# Editing an antibody Fv against a Lin0512 family protein

The starting design is an antibody Fv that lays its heavy-chain CDR-H3 loop along a strand of a bacterial Lin0512 family protein. All structures here are computed, and every verdict on binding is a prediction from a modelled interface, not a measurement.

Target: MKQVMFVELGMGVDLHGQDVTKAAVRAVRNAIERNSMPGMRALVDGDTSRMQVRVHLAVPADADQLDVEAVRAVFPYGQVSVQVGPGGMLAPSGIFLADKNDRNEMIYVVNAAIEVGV

Starting design: VH: EVQLVESGGGLVQPGGSLRLSCAASGFKLSSSAMNWVRQAPGKGLEWVGEIRTRYKKYTTHYAESVKGRFTISRDDSKNSLYLQMNSLKTEDTAVYYCARLIRYRVLDPELEEKLDPWGQGTTVTVSS VL: DIVMTQTPLSLSVTPGQPASISCKSSQSLEDGFGDIFLNWVLQKPGQSPQRLIYEVSNRASGVPDRFSGSGSGTDFTLKISRVEAEDVGVYYCMQFNKLLTFGQGTKLEIK

The two are predicted to dock like this:
């Protein structure tokens, strides 16, 4: 990416079932749904395939279980790159719900930082 | 503790069929695009094909040498990947591997050691 | 499909001497983010391939620091600063920025 135009931040959780992919997708959606990107359409001359998106995910556990294709699917246009590192939070839920497919009593919290540009 | 175990290889006549399996453990197969790779005796590694996750509608791609004869499928509930090989030729003789390949950058060395394992392979021999 | 070309296809090296293996791609692996999914794997005699280098220059867990990877664009290099007897085998570069393809392999032997 030659020029970063926007940085969008998000957080996503999976309350039960410890699904890192659900938490990551929610973090990315949270980031893009709260932000506007004025000028990006003019910068790419209306060609959204020129838009570049770098997704930085901070993941508290099970990062090797992350379905990166689910994260990319959040973005219908542009080129998407994903980078995964440690971070986020394991937060106690206080309960084990077998009918929600819990593996432990932890809430998975994923943070996302999204760079958008050219 | 991530493992991939290939099975189902054997001796088959030209024109025959064989179904290979790849059992994954230590990770959810449903979270990963998967690949088949083969190595003919005394030769290099050759990509056979890939299958994507449900988020890419299980799209498959194949090497030209096997297109129309081989079919990759997955059963995520059994944590298993399959390769159906039809109309086998002597040039399909090889050790077959399944592989997980991660197309995101890894910032943590401890995470890295859990990614992209190679199994021991399963041998397919196609001869009269 | 991206064609990966390795040179040389065979090396014979005196122990303690350096070795260098080149891998060239038929098109640039750079995507504007700097993400290059190019790995080096070693297949020791009678074994399955094992990962040495991931993402061009990062050593996999347990790989000695005498192994190093470098490169960009279409040109990639694996270097061994001091070859040891345990380094014998066939070295492959592989890329998966697009559909997975491998170099032809470089057989390393001890003189």
């Amino acid at each position: 990416m030659k020029q970063v135009m926007f940085v969008e931040l998000g957080m996503g959780v999976d309350l039960h079932g410890q699904d890192v992919t659900k938490a990551a997708v929610r973090a990315v959606r949270n980031a893009i749904e709260r932000n506007s990107m004025p000028g990006m359409r003019a910068l790419v001359d209306g060609d959204t395939s020129r838009m570049q998106v770098r997704v930085h995910l901070a993941v508290p556990a099970d990062a090797d279980q992350l379905d990166v294709e689910a994260v990319r699917a959040v973005f219908p246009y542009g080129q998407v790159s994903v980078q995964v590192g440690p971070g986020g939070m394991l937060a106690p839920s206080g309960i084990f719900l077998a009918d929600k497919n819990d593996r432990n009593e932890m809430i998975y919290v994923v943070n996302a930082a999204i760079e958008v540009g050219v | 503790e991530v493992q991939l175990v290939e099975s189902g290889g054997g001796l088959v006549q030209p024109g025959g069929s064989l179904r290979l399996s790849c059992a994954a453990s230590g990770f959810k197969l449903s979270s990963s695009a998967m690949n088949w790779v083969r190595q003919a005796p005394g030769k290099g590694l050759e990509w056979v094909g890939e299958i994507r996750t449900r988020y890419k509608k299980y799209t498959t791609h194949y090497a030209e040498s096997v297109k129309g004869r081989f079919t990759i499928s997955r059963d995520d509930s059994k944590n298993s990947l399959y390769l159906q090989m039809n109309s086998l030729k002597t040039e399909d003789t090889a050790v077959y591997y399944c592989a997980r390949l991660i197309r995101y950058r890894v910032l943590d060395p401890e995470l890295e050691e859990k990614l992209d394992p190679w199994g021991q392979g399963t041998t397919v021999t196609v001869s009269s | 499909d991206i064609v990966m070309t390795q040179t040389p296809l065979s090396l014979s090296v005196t122990p303690g001497q350096p070795a260098s293996i080149s891998c060239k791609s038929s098109q640039s692996l750079e995507d504007g983010f700097g993400d290059i999914f190019l790995n080096w794997v070693l297949q020791k005699p009678g074994q399955s391939p094992q990962r040495l280098i991931y993402e061009v220059s990062n050593r996999a867990s347990g790989v000695p620091d005498r192994f190093s990877g470098s490169g960009s664009g279409t040109d990639f290099t694996l270097k061994i600063s001091r070859v040891e007897a345990e380094d014998v085998g066939v070295y492959y570069c592989m890329q998966f920025n697009k559909l997975l393809t491998f170099g032809q392999g470089t057989k390393l032997e001890i003189k």

Binder residues carry H: or L: for the heavy or light chain, and unprefixed residues belong to the target. Numbering is sequential along each chain.

H:Arg105 and H:Leu107 make backbone hydrogen bonds to the strand at Val82 and Val84. CDR-H1 and CDR-H2 meet a polar, largely helical stretch around Gln65, Asp67 and Glu69, while CDR-L1 covers Met1, Arg54 and Ser81. Each variant is built on the current lead, initially this design.

## H:Leu107Pro

In CDR-H3, H:Leu107 lies against Gln83, Val84 and Gly85 and pairs backbones with Val84. The proline variant is predicted to bind worse. It cannot be placed reliably, but proline lacks an amide hydrogen and restricts the backbone, so it probably disrupts the pairing.

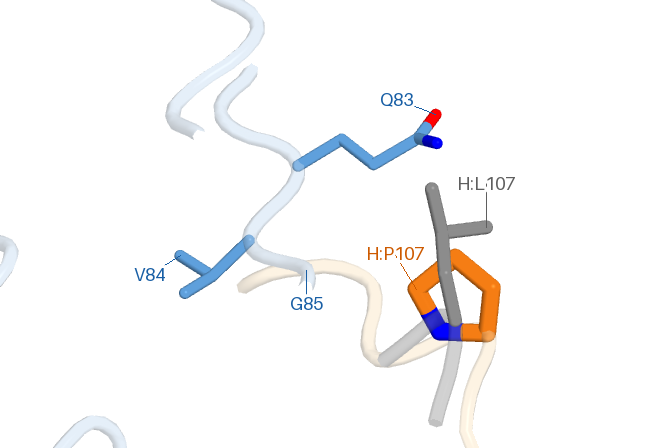
H:Leu107Pro beside Gln83, Val84 and Gly85, with the old side chain gray, the new one orange and target residues blue. Dashes in these pictures mark polar contacts in a single prediction; the discussion ignores those that don't recur across predictions.

## H:Ser31Val and H:Tyr104Met

H:Ser31 in CDR-H1 touches Gln65 and Asp67, and H:Tyr104 in CDR-H3 rests on Val68, Val82 and Val84. They hydrogen-bond to the Gln65 and Ala63 backbones, respectively. Predicted binding surpasses that of the start, making this variant the current lead.

Both hydrogen bonds disappear, but the packing survives and H:Ile102 reaches Val68. Flexible, nonpolar methionine may suit the valine patch, although neither edit can be credited alone.

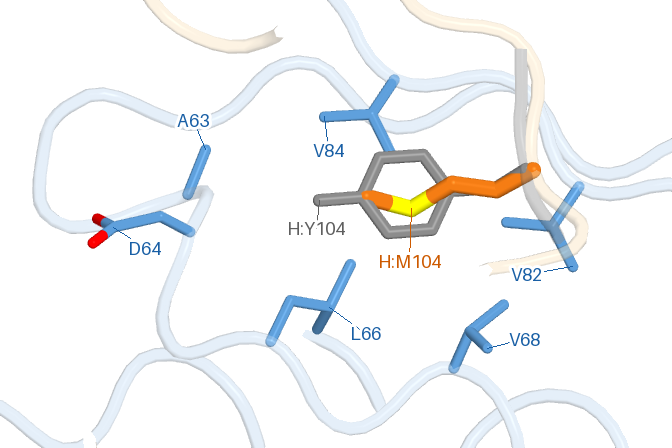
H:Tyr104Met with Ala63, Val68, Val82 and Val84.

## L:Phe33Asn

L:Phe33 in CDR-L1 spreads across Met1, Gln52 to Arg54, and Gln79 to Ser81. Modelled binding after the edit is about unchanged, and phenylalanine stays. Asparagine gives up most of that packing but hydrogen-bonds to the Val53 and Gln79 backbones, which may compensate.

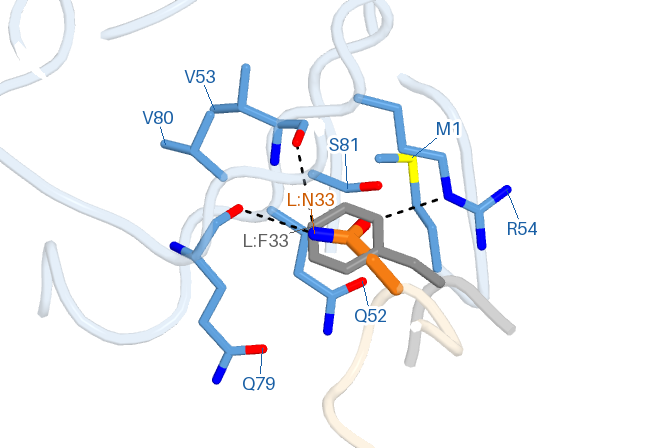
L:Phe33Asn with Met1, Val53, Arg54, Gln79 and Ser81.

## H:Arg105His

H:Arg105 pairs backbones with Val82 and Val84, touches Gln83 and sits near the similarly charged Arg54. The histidine variant is expected to bind worse. The pairing persists and the like charges no longer meet, but H:Leu107 loses Gln83. Poorer packing may outweigh any electrostatic relief.

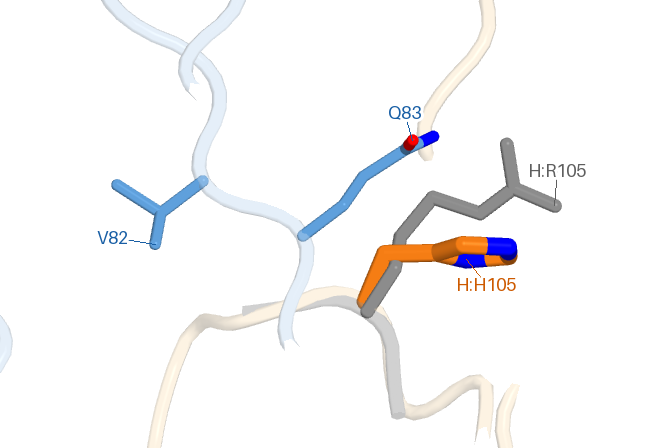
H:Arg105His beside Val82 and Gln83.

## H:Leu111Val

H:Leu111 in CDR-H3 contacts Ala63 and Asp64. Computed binding exceeds that of the current lead, so the edit is carried forward.

Valine keeps both contacts. H:Met104 gains Leu66 and H:Val106 gains Val84, while H:Ile102 leaves Val68. The shorter side chain may let the loop settle more snugly against this nonpolar surface.

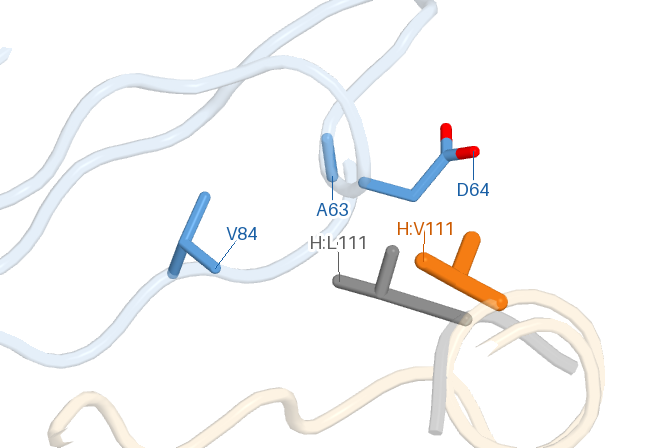
H:Leu111Val with Ala63, Asp64 and Val84.

## L:Leu99Pro

L:Leu99 in CDR-L3 has no lasting contact with the target. Predicted binding after the edit is reduced. Proline makes no contact either, so any cause is presumably indirect, perhaps a change in loop shape.

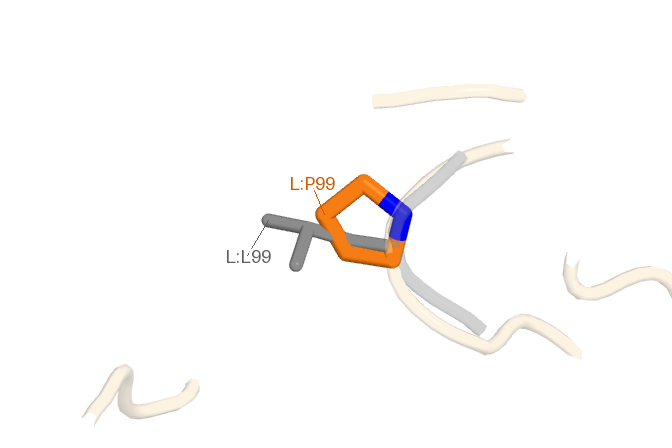
L:Leu99Pro, with no target residue near enough to draw.

## H:Arg52Lys

H:Arg52 in CDR-H2 forms a salt bridge with Glu69. The lysine variant is predicted to bind more weakly. Lysine keeps the charge yet fails to hold Glu69, and H:Thr53 loses its hydrogen bonds to that residue. Reach and shape probably matter here, since charge alone does not preserve the contact.

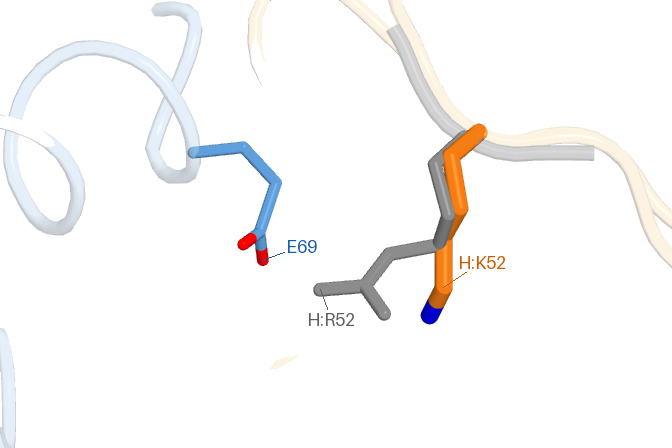
H:Arg52Lys beside Glu69.

## H:Arg100Tyr and L:Asp31Tyr

H:Arg100 in CDR-H3 only grazes Asp64, as L:Asp31 in CDR-L1 does Gln52 and Gln79. The variant's modelled binding trails that of the current lead.

H:Tyr100 finds no stable partner, while L:Tyr31 leans on Gln79 and H:Lys114 gains a salt bridge to Asp64. However, H:Leu115 loses Asp64, and L:Phe33, though gaining Glu115, loses Gln79 and its bond to Arg54. Either new ring may be unsettling its neighbours.

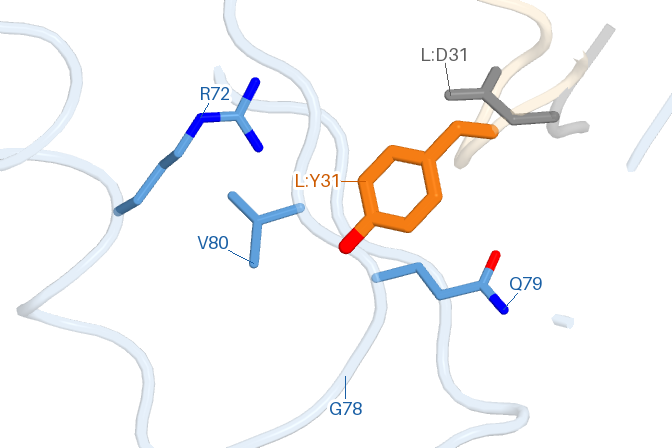
L:Asp31Tyr with Arg72, Gly78, Gln79 and Val80.

## H:Glu113Lys

H:Glu113 lies in CDR-H3 without engaging the target. Predicted binding after this charge reversal is essentially unchanged, and the edit is dropped. Lysine also stays clear of the target, which probably explains the tolerance.

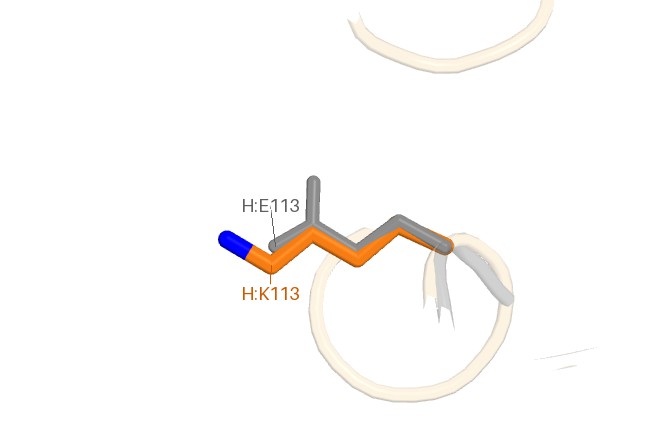
H:Glu113Lys, with no target residue in drawing range.

## H:Met104Trp

H:Met104 nestles among Leu66, Val68, Val82 and Val84. The tryptophan variant is computed to bind worse. The ring keeps the valines and trades Leu66 for Ala63. Elsewhere, H:Asp108 gains Pro86, but H:Thr53 loses Asp67 and H:Val106 loses Val84, suggesting that the added bulk shifts the surrounding loops.

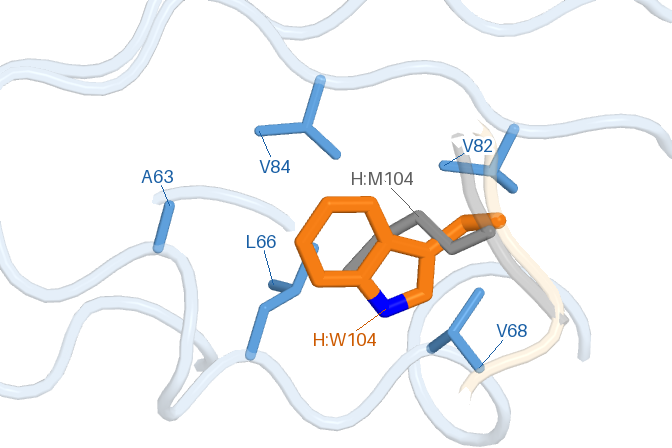
H:Met104Trp among Ala63, Leu66, Val68, Val82 and Val84.

## L:Gly32Glu

L:Gly32 in CDR-L1 shares a backbone hydrogen bond with Met1. Predicted binding falls below that of the current lead. Glutamate retains the bond and adds contact with Gln52, so the contacts do not explain the decline. Its charge may be poorly accommodated.

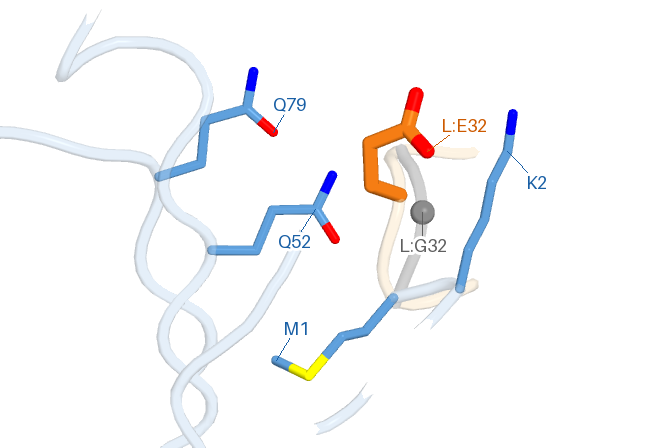
L:Gly32Glu with Met1, Lys2, Gln52 and Gln79.

## H:Tyr55Phe

H:Tyr55 in CDR-H2 covers Asp67, Glu69 and Ala70. Expected binding after the edit is much the same, and tyrosine remains. Phenylalanine covers the same residues, suggesting that the hydroxyl contributes little.

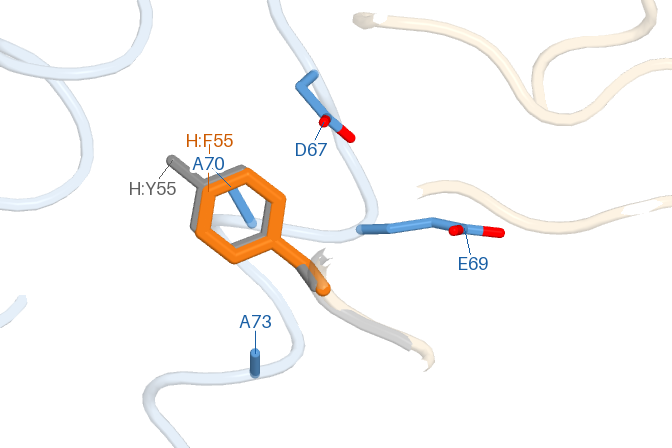
H:Tyr55Phe with Asp67, Glu69, Ala70 and Ala73.

## H:Phe27Ser and H:Arg105Ser

H:Phe27 in CDR-H1 brushes Gln65, while H:Arg105 runs alongside Val82 to Val84. The double variant is predicted to bind worse.

H:Ser27 hydrogen-bonds to Gln65 and H:Ser105 keeps the strand pairing, but H:Val106 loses Val84 and L:Asp35 loses its bond to Ser81. Removing either large side chain could leave a loop less well supported.

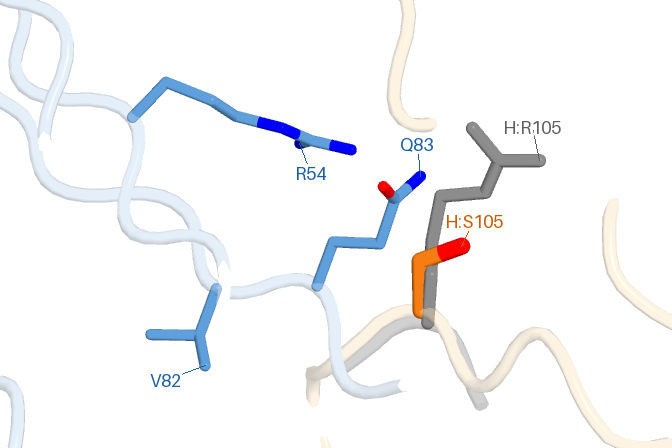
H:Arg105Ser with Arg54, Val82 and Gln83.

## H:Asp116Gly

H:Asp116, near the end of CDR-H3, makes no persistent target contact. Modelled binding surpasses that of the current lead, and this variant replaces it.

Glycine makes no contact either, while H:Ile102 regains Val68 and H:Val106 releases Val84. That exchange hardly explains the gain. Extra backbone freedom or the removal of a negative charge may help the loop seat itself.

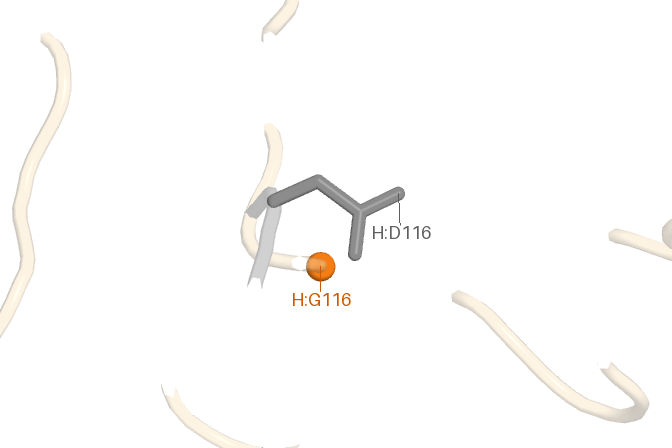
H:Asp116Gly, with no target residue close enough to show.

## H:Arg52Tyr and L:Gly32Val

H:Arg52 holds its salt bridge to Glu69, and L:Gly32 its backbone bond to Met1. Computed binding after both edits is about unchanged, and neither is kept.

H:Tyr52 still touches Glu69, but the salt bridge and the H:Thr53 contacts with Glu69 vanish. L:Val32 keeps the Met1 bond and adds packing against Gln52 and Gln79. A gain at one site may offset a loss at the other, though the effects cannot be separated.

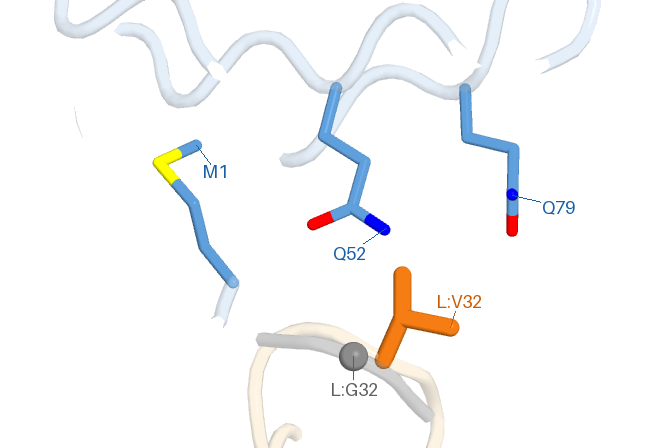
L:Gly32Val with Met1, Gln52 and Gln79.

## H:Arg105Trp

H:Arg105 lies against Gln83 and near Arg54, its backbone bonded to Val82 and Val84. The tryptophan variant is predicted to bind far worse. No dependable arrangement of the complex emerges, so its contacts are unknown. The broad, rigid ring may not fit beside the paired strand.

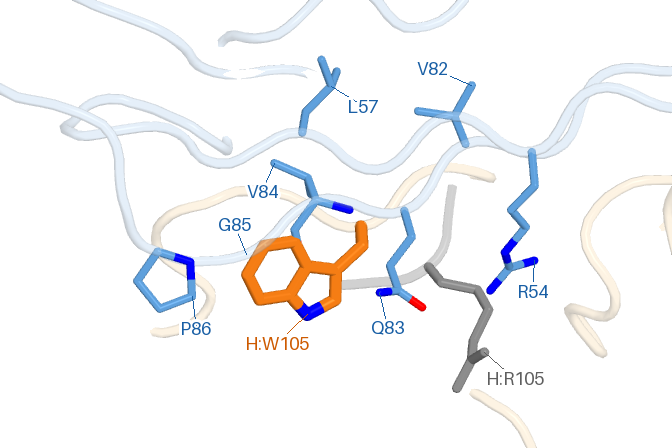
H:Arg105Trp laid onto the current lead's pose, with Arg54, Leu57 and Val82 to Pro86.

## H:Val31Thr

H:Val31 in CDR-H1 sits against Gln65 and Asp67. Predicted binding resembles that of the current lead, which keeps valine. Threonine makes the same contacts, and H:Val106 regains Val84. The two side chains share a branched shape, which may matter more here than polarity.

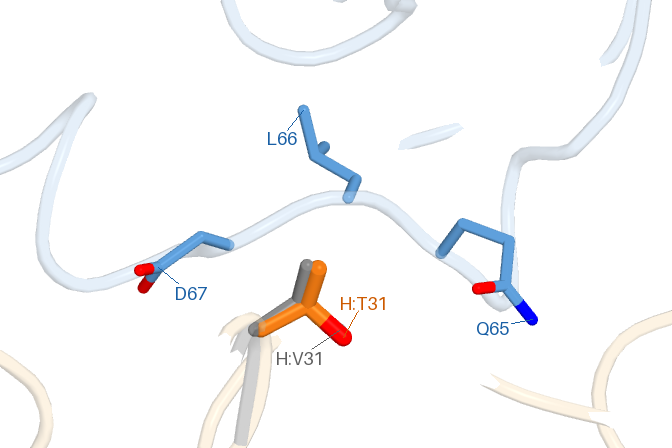
H:Val31Thr with Gln65, Leu66 and Asp67.

## The final design and what the target favors

The best design combines H:Ser31Val, H:Tyr104Met, H:Leu111Val and H:Asp116Gly. It is predicted to bind far better than the start, with moderate confidence in its modelled interface.

Final design: VH: EVQLVESGGGLVQPGGSLRLSCAASGFKLSVSAMNWVRQAPGKGLEWVGEIRTRYKKYTTHYAESVKGRFTISRDDSKNSLYLQMNSLKTEDTAVYYCARLIRMRVLDPEVEEKLGPWGQGTTVTVSS VL: DIVMTQTPLSLSVTPGQPASISCKSSQSLEDGFGDIFLNWVLQKPGQSPQRLIYEVSNRASGVPDRFSGSGSGTDFTLKISRVEAEDVGVYYCMQFNKLLTFGQGTKLEIK

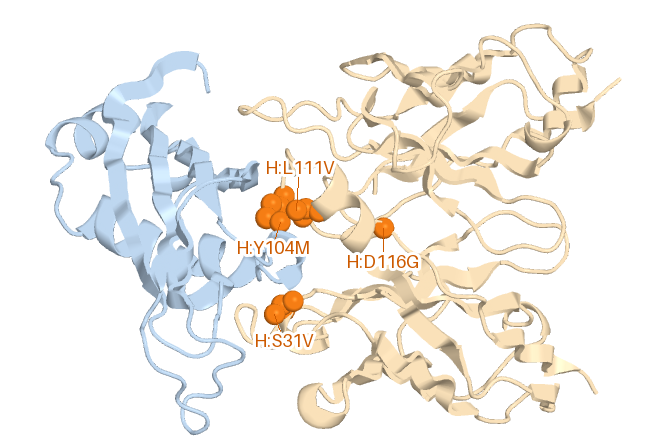
The final complex, with the target pale blue, the binder pale orange and side chains that differ from the start as orange spheres.

The predictions favor a CDR-H3 that pairs its backbone with Val82 and Val84 and covers the adjacent hydrophobic patch. They prefer arginine at H:105, despite nearby Arg54, along with leucine at H:107, flexible methionine at H:104, compact valine at H:111 and glycine at H:116.

Along the helical stretch, they favor a small branched residue at H:31, an aromatic ring at H:55, and H:Arg52 with H:Thr53 around Glu69. On the light chain, L:Asp35 pairs with Arg54, and L:33 accepts either phenylalanine's packing or asparagine's hydrogen bonds.

They disfavor proline at H:107 or L:99, tryptophan at H:104, histidine and especially tryptophan at H:105, lysine at H:52 and glutamate at L:32.